Researcher: The binder covers a largely hydrophobic surface of strands, loops and short helical stretches on a Tc1-like transposase DDE domain-containing protein from Gammaproteobacteria.

The target sequence is: MGLDNVDVWFQDEARFGQQNTTTRLWAKRGSRSRAVKQQQFEYAYLFGSVCPARGIGEALVVPRVNKDTMVEHLKQISTATEKGRHAVVIMDGASWHTDDIAEQFSNVSTIKLPPYSPELNPIEQVWSWLRQHYLANQSFTDYDDIVAKICAAWNRFLDSSKRVTKMCSRRWIELTS

The starting design, a 72-residue minibinder, is: QDEREERRIELAIQFMETAEEQAKKSKNSAEVYAGALSFVMPIFDPFNEGLIKKDPRIREAVQRMEDAIKEQ

Modelled complex:
């Protein structure tokens, strides 16, 4: 069977944000205390997938990673896959990537990468691109700001389907040279 | 061409074995096989001249997957 109806997707999760330090002096007006610095962690997680052959991608930005979030992400891929086509999603072996995670989607299947094989997933190049366009000379004010900046960078990445295809369709030689 | 080539071969074999196991468990085995081949061929043998011709383990794994697709 010549299966021309298969789309290969690459999926991964990345964390964006920063540890923030907040001075609370004005919030303690009327006290004789010094400024108190508090560590606050402002992070968002990006579930991102790209289909290089079609020059498209899907993303989901959430405050934490878990199996339910991965299922919602696979639903995005299922919906984005044209009628009559099947998505094969290549992903790592994280614990929320169970063998049966795609069973509820008739047009989605998954393949787990071998352990310790980051060279095989081109989405690392996408993460590098997002960080370069996002974290260069930036700090985030809050969670909503992190989400907004991630979404803007992701949409900018997707502005050119040719860029998506070229960046993510690299041959082994290109990935390891 | 030395240690890097052997790592490429080892990764290709591991990936193809993993994909085979996933395909055997899947209700969509032909699609999993086809996806695995679509992934592996551009990476390891862009013109069907590289690793497939040089390493019989890869050649045999590719042939098994192609045969399995045809049986569907």
């Amino acid at each position: 069977m010549g299966l021309d109806n298969v789309d290969v997707w690459f999926q991964d999760e990345a964390r964006f944000g920063q540890q923030n330090t907040t001075t609370r002096l004005w919030a303690k007006r009327g006290s004789r205390s010094r400024a108190v610095k508090q560590q606050q962690f402002e992070y968002a997680y990006l579930f991102g997938s790209v289909c290089p052959a079609r020059g498209i991608g899907e993303a989901l930005v959430v405050p934490r990673v878990n199996k339910d979030t991965m299922v919602e992400h696979l639903k995005q891929i299922s919906t984005a896959t044209e009628k009559g086509r099947h998505a094969v999603v290549i992903m790592d072996g994280a614990s929320w990537h169970t063998d049966d995670i795609a069973e509820q989607f008739s047009n989605v299947s998954t393949i787990k990468l071998p352990p310790y094989s980051p060279e095989l997933n081109p989405i690392e190049q996408v993460w590098s691109w997002l960080r370069q366009h996002y974290l260069a000379n930036q700090s985030f004010t809050d969670y909503d700001d992190i989400v907004a900046k991630i979404c803007a960078a992701w949409n900018r990445f997707l502005d050119s389907s040719k860029r998506v295809t070229k960046m993510c369709s690299r041959r082994w030689i290109e990935l390891t040279s | 061409q030395d240690e890097r080539e052997e790592r490429r071969i080892e990764l290709a074999i591991q990936f193809m074995e993993t994909a085979e196991e996933q395909a055997k468990k899947s209700k969509n085995s032909a699609e999993v096989y086809a996806g695995a081949l679509s992934f592996v061929m551009p990476i390891f043998d862009p013109f069907n001249e590289g690793l497939i011709k040089k390493d019989p383990r890869i050649r045999e794994a590719v042939q098994r997957m192609e045969d399995a697709i045809k049986e569907q």

How do they meet?

Modeller: All structures and binding effects here are computed predictions, not laboratory measurements. The binder's first helix runs along the target's Ile111 to Leu120 stretch, while its second lies against the target's Leu3, Val6, Phe10, His86, Ile90 and Trp172.

Researcher: The first mutant is Phe15 to Leu, in the binder's first helix. Phe15 packs against the target's Ile90, Ile111, Leu113 and Pro114. Does this compromise recognition?

Modeller: Yes, predicted recognition suffers, so the starting design remains the current lead. Leucine keeps only Pro114, and is probably too small to span this hydrophobic patch.

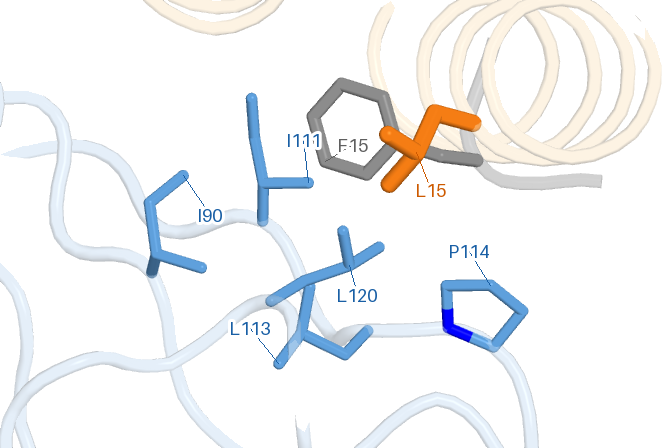
Phe15 to Leu beside the target's Ile90, Ile111, Leu113 and Pro114, with the old side chain gray, the new one orange and target residues blue. Each close-up shows one of several predicted models, with close polar atoms joined by dashes; only those that persist from model to model count as bonds in the text.

Researcher: Further along that helix, Lys25 forms a salt bridge with the target's Asp99. Is Lys25 to Arg a stronger or weaker binder?

Modeller: Neither; it is predicted to be about on par and is not kept. Arginine retains the charge but only grazes Asp99, suggesting that the bridge contributes little.

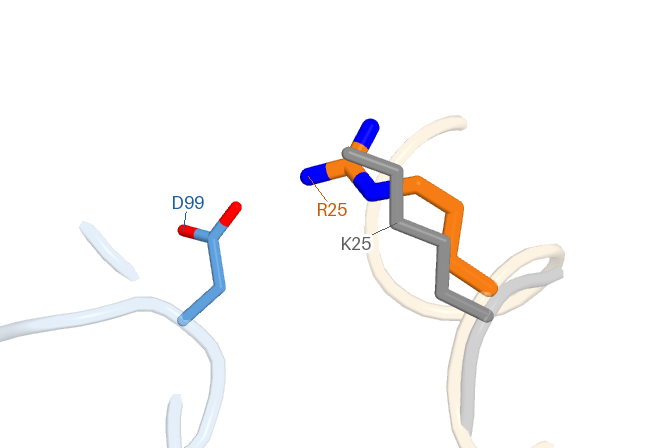
Lys25 to Arg beside the target's Asp99.

Researcher: Gln22, also in the first helix, rests against the target's Ile111. Would Gln22 to Lys strengthen the grip?

Modeller: Yes, modelled binding strengthens, and this becomes the current lead. Lysine hydrogen-bonds to the target's Thr110 and the backbone of Asp99. Its long, amine-tipped chain probably suits these polar groups beside the hydrophobic patch.

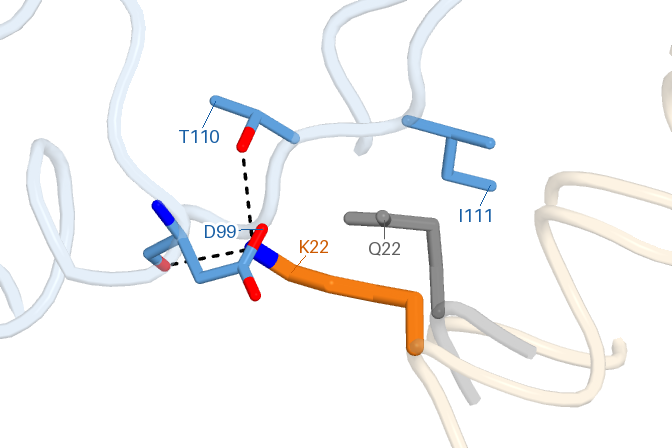
Gln22 to Lys with the target's Asp99, Thr110 and Ile111.

Researcher: Now Ala19 to Ile, Glu31 to Gln and Ile69 to Val, one in each helix. On the target, Ala19 touches Ile111, Glu31 touches Leu3, Val6 and His86, and Ile69 brushes Met1 and Leu3. True or false: this mutant would outperform the current lead.

Modeller: False, it is predicted to underperform badly. Ile19 still meets Ile111, Gln31 moves to Met1, and Val69 has no lasting contact. The binder's Phe39 also loses the target's Leu113 and Leu120. Extra bulk at position 19 might disturb the fit, but no substitution is isolated.

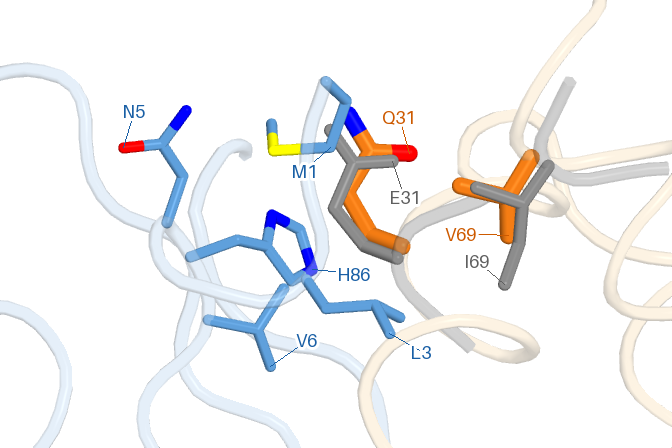
Glu31 to Gln and Ile69 to Val near the target's Met1, Leu3, Val6 and His86.

Researcher: Consider Ala12 to Asn, Phe15 to Tyr and Pro42 to Met. Ala12 grazes the target's Leu120, Phe15 covers its patch, now including Lys112, and Pro42 in the second helix meets Trp172. Would these tighten or loosen the grip?

Modeller: Loosen it greatly, by prediction, with no reliable binding position emerging. Added polar groups near hydrophobic surface could be costly, but there are no trustworthy contacts to show that.

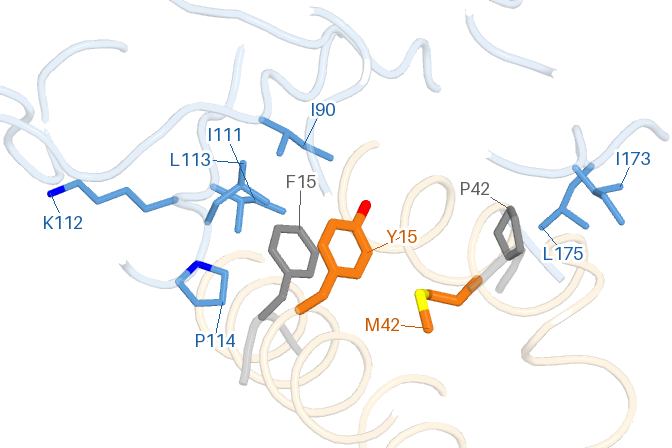
Phe15 to Tyr and Pro42 to Met, laid onto the earlier design's pose, near the target's Ile90, Ile111, Leu113 and Pro114.

Researcher: Met41, in the second helix, has no consistent target contact. What's the verdict on Met41 to Glu?

Modeller: Neutral. Predicted binding is about unchanged, and the current lead stays. Glutamate also stays clear of the target, which probably explains why its charge is tolerated.

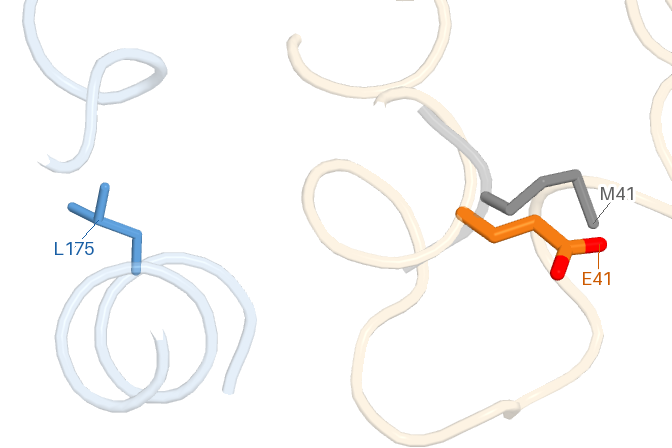
Met41 to Glu with the target's Leu175.

Researcher: Asn28, in the loop between the first two helices, lies against the target's His86. Does Asn28 to His compromise recognition?

Modeller: No, predicted recognition is essentially unaffected, and the mutant is not adopted. Histidine keeps His86 and hydrogen-bonds to the backbone of the target's Ser106. Such a peripheral bond may merely replace one with water.

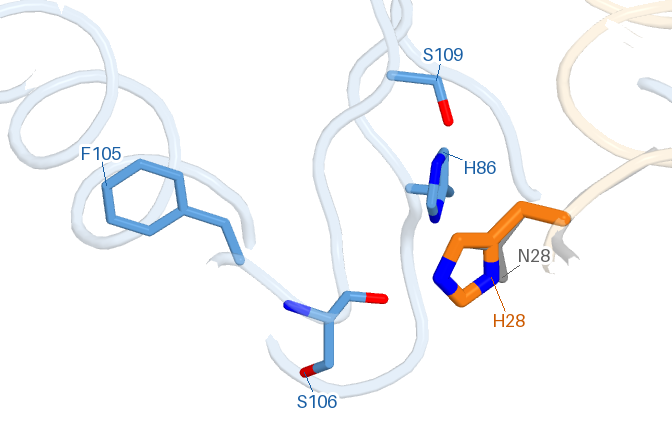
Asn28 to His near the target's His86 and Ser106.

Researcher: Take Asn28 to His with Val32 to Ile and Ser38 to Leu, both in the second helix. Asn28 meets the target's His86, Val32 packs against Ile111, and Ser38 skims Val8. Stronger or weaker?

Modeller: Much weaker in the prediction. The binder shifts: Ile32 moves to His86, His28 hardly reaches it, Leu38 finds no stable partner, and Lys22 loses its hydrogen bonds. Since His28 alone is neutral, the added bulk at 32 or 38 is the likelier cause.

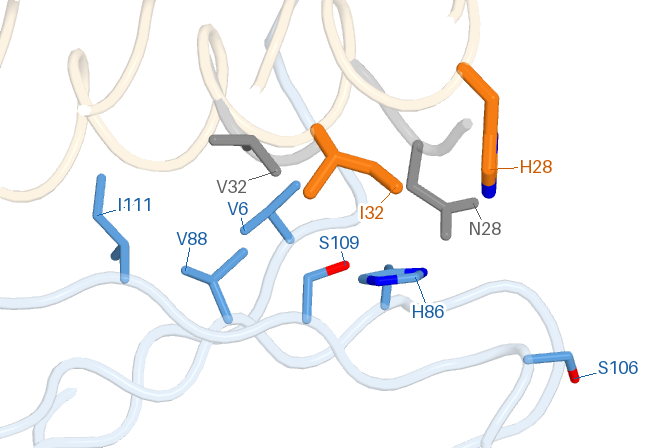
Val32 to Ile and Asn28 to His near the target's His86, Ser106 and Ile111.

Researcher: In the first helix, Leu11 touches the target's Pro114, Ser117 and Leu120, and Gln14 touches Pro114. Pro46, in a loop, has no steady partner. Would Leu11 to Val, Gln14 to Leu and Pro46 to Asn strengthen the grip?

Modeller: No, the predicted grip weakens sharply, and the binder has no convincing placement. Valine is shorter and less suited to helices than leucine, but any of the substitutions could be responsible.

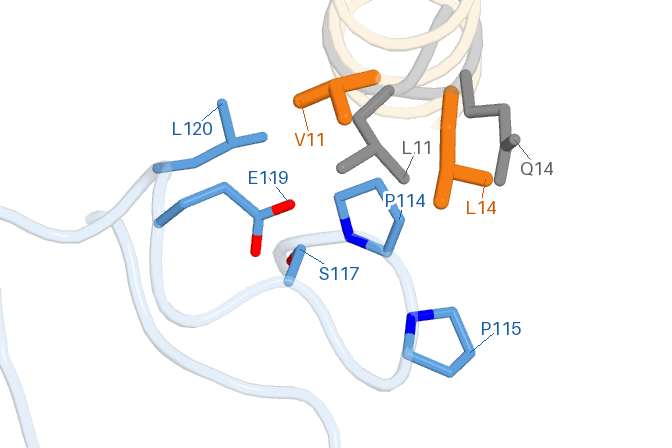
Leu11 to Val and Gln14 to Leu, laid onto the earlier design's pose, near the target's Pro114, Ser117 and Leu120.

Researcher: Next come Glu31 to Asp, Gly35 to Met and Phe39 to Trp, along the second helix. Glu31 meets the target's Leu3, Val6 and His86; Gly35 skims Val6, Val8 and Val88; Phe39 packs against Phe10, Ile90, Leu113 and Leu120. True or false: this would outperform the current lead.

Modeller: False, it is expected to fall far behind. The binder moves, with Asp31 grazing Met1, Met35 lying against Met1, Gly2, Leu3 and Val6, and Trp39 switching to Val8 and Trp172. The larger side chains may not fit where the helix lies close to the target.

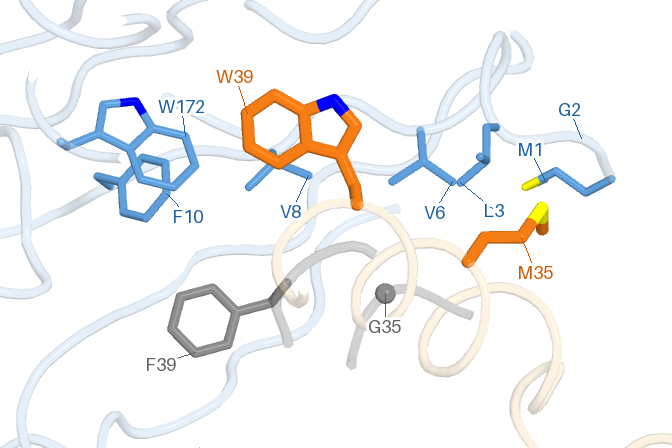
Phe39 to Trp and Gly35 to Met, with the old binder laid onto the new pose, near the target's Leu3, Val6, Val8 and Trp172.

Researcher: Ala12 only brushes the target's Leu120. Would Ala12 to Arg tighten or loosen the grip?

Modeller: Neither, the prediction suggests, so the current lead stands. The binder shifts, but arginine likewise just brushes Leu120, perhaps leaving its charge in solvent.

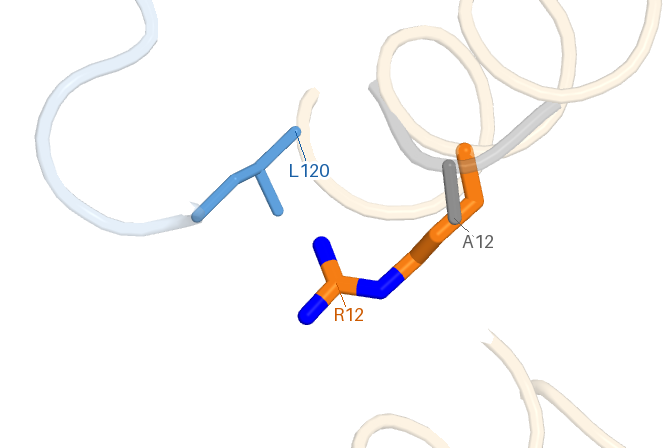
Ala12 to Arg beside the target's Leu120.

Researcher: What's the verdict on Phe15 to Met, where the ring covers the target's Ile90 and Ile111 through Pro114?

Modeller: Unfavourable, with weaker predicted binding. Methionine keeps Ile90, Leu113 and Pro114 but loses Ile111 and Lys112. Like leucine, it seems unable to replace a broad, flat ring.

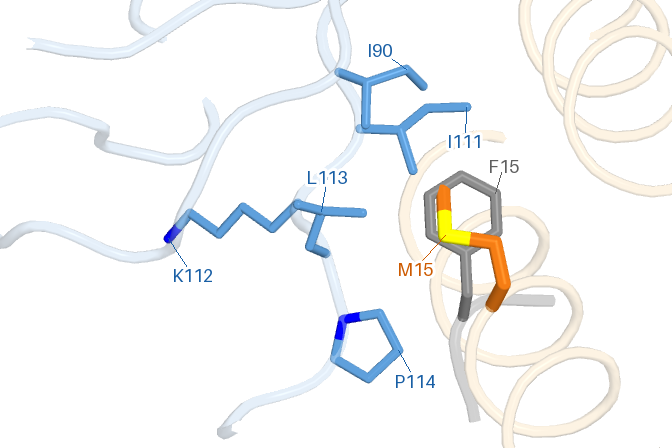
Phe15 to Met with the target's Ile90, Ile111, Lys112, Leu113 and Pro114.

Researcher: Do Leu11 to Phe, Glu31 to Leu and Pro42 to Ile compromise recognition? Leu11 meets the target's Pro114, Ser117 and Leu120; Glu31 meets Leu3, Val6 and His86; Pro42 meets Trp172.

Modeller: Yes, modelled recognition is compromised. Phe11 adds Leu113, Leu31 keeps only His86, and Ile42 turns to Phe10. The binder shifts, and its Arg7 loses a hydrogen bond to the target's Tyr116 backbone. The combined changes may unseat the first helix.

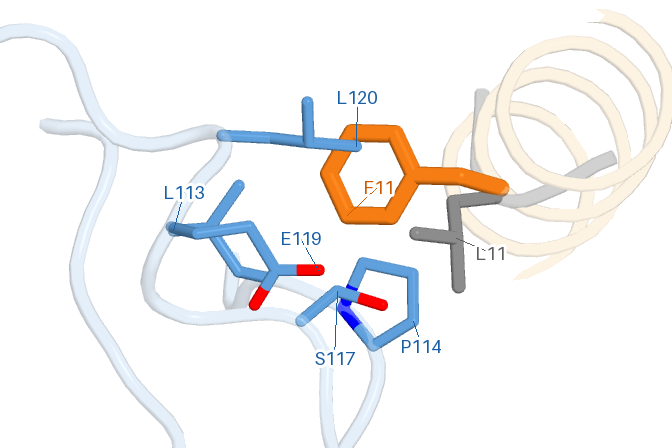
Leu11 to Phe with the target's Leu113, Pro114, Ser117 and Leu120.

Researcher: Lys22 bonds to the target's Asp99 and Thr110, Lys25 now has no regular contact, and Phe39 sits on Phe10, Ile90, Leu113 and Leu120. Is Lys22 to Arg with Lys25 to Trp and Phe39 to His stronger or weaker?

Modeller: Far weaker, as predicted binding goes, and no dependable arrangement appears. Polar histidine plausibly suits that hydrophobic site poorly, though its effect cannot be separated from the others.

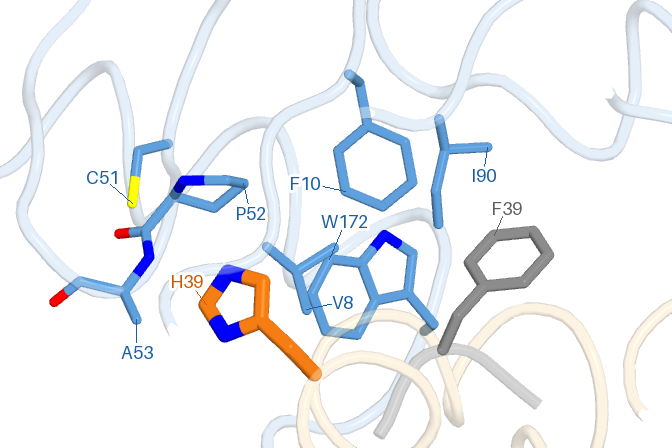
Phe39 to His, laid onto the earlier design's pose, near the target's Val8, Phe10, Ile90 and Trp172.

Researcher: Would Asn28 to His, Met41 to Glu and Pro42 to Met together strengthen the grip? Asn28 touches the target's His86, Met41 nothing consistently, and Pro42 touches Trp172.

Modeller: Yes, predicted binding strengthens, and all three enter the current lead. His28 keeps His86 and bonds to the Ser106 backbone, while Glu41 stays free. Met42 packs against the target's Phe10, and the binder's Ile43 gains Phe10 and Pro122. Replacing proline may help the helix settle. Still, Met42 never appears alone and also occurs in a much poorer mutant, so the credit belongs to the combination.

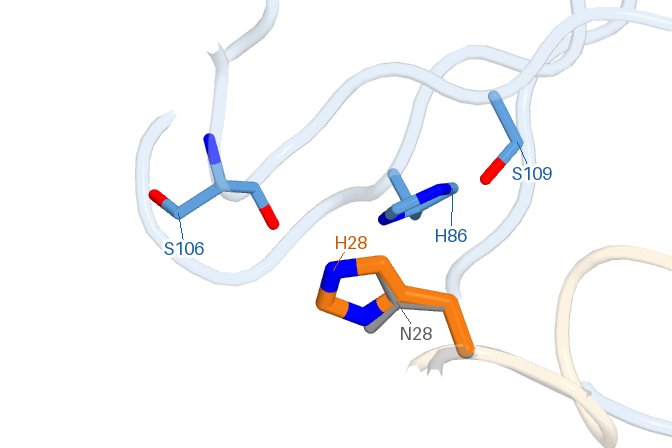
Asn28 to His with the target's His86, Ser106 and Ser109.

Researcher: Glu31 now touches the target's Val6 and His86, while Phe47 in a loop and Lys70 in the third helix lack steady contacts. True or false: Glu31 to Ala, Phe47 to Tyr and Lys70 to Ala would outperform the current lead.

Modeller: False, the two are predicted to roughly tie, so these are not kept. Ala31 retains His86, the binder's Ala34 picks up Val6, and Tyr47 and Ala70 stay off the interface. The acid at 31 appears dispensable.

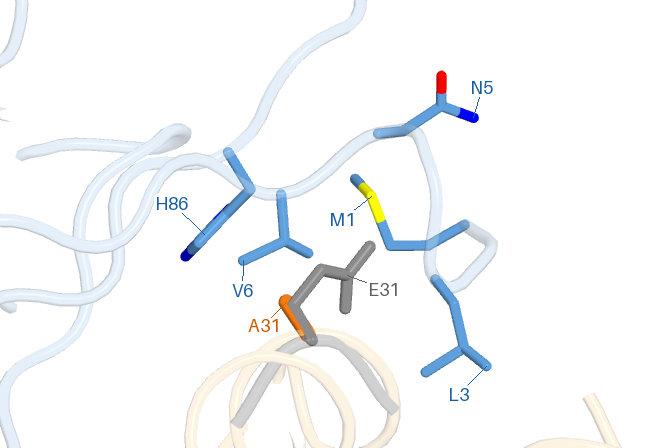
Glu31 to Ala near the target's Val6 and His86.

Researcher: Would Leu11 to Pro, Phe15 to Tyr and Gln72 to Glu tighten or loosen the grip? Leu11 meets the target's Pro114, Ser117 and Leu120; Phe15 meets Ile90, Ile111, Leu113 and Pro114; terminal Gln72 has no steady partner.

Modeller: Loosen it, according to the prediction. Tyr15 keeps the ring's contacts and Glu72 stays free, but Pro11 only skims leucine's partners. The binder's Arg7 loses the target's Tyr116 and Glu119, and Arg8 loses Trp172. Proline may distort the helix, although tyrosine could also contribute.

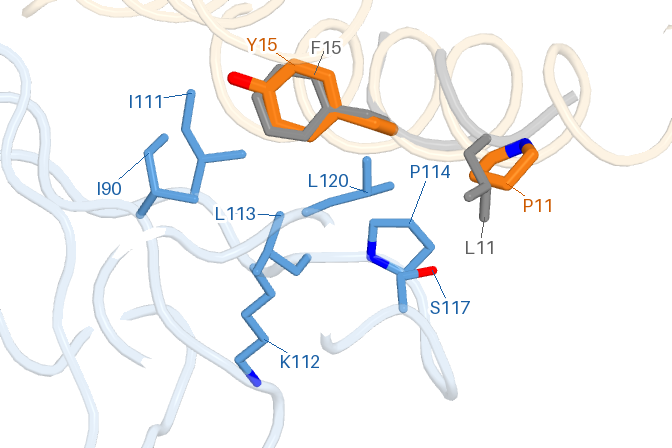
Phe15 to Tyr and Leu11 to Pro near the target's Ile90, Ile111, Pro114, Ser117 and Leu120.

Researcher: Which design comes out best overall?

Modeller: The one carrying Gln22 to Lys, Asn28 to His, Met41 to Glu and Pro42 to Met. It is predicted to bind better than the start, with a confidently modelled interface.

Its sequence is: QDEREERRIELAIQFMETAEEKAKKSKHSAEVYAGALSFVEMIFDPFNEGLIKKDPRIREAVQRMEDAIKEQ

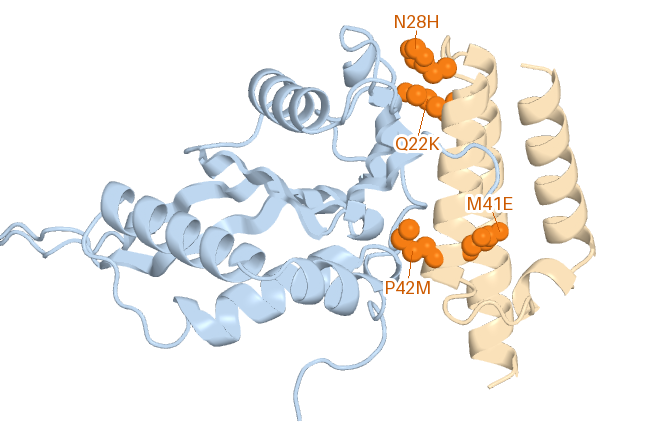
The final complex, with the target pale blue, the binder pale orange and side chains that differ from the start as orange spheres.

Researcher: What does this target want from a binder?

Modeller: The predictions favor a hydrophobic centre with polar anchors around it. The binder's Phe15 covers the target's Ile90, Ile111, Leu113 and Pro114, where leucine and methionine both fall short. Leu11 meets Pro114, Ser117 and Leu120, while Phe39, Met42 and Ile43 gather around the target's Phe10. At the edges, lysine at 22 is the clearest single gain, bonding to Thr110 and the Asp99 backbone. Arg7 holds Tyr116 and Glu119, and His28 reaches His86 and Ser106. Binder positions 12, 25 and 41 tolerate the charged substitutions made singly there.

The predictions also favor avoiding extra bulk at 19, 32, 35 and 38, and leaving Leu11 and Phe39 alone, particularly avoiding proline at 11 or a polar ring at 39. Those cautions are less certain, because each rests on mutants carrying several substitutions.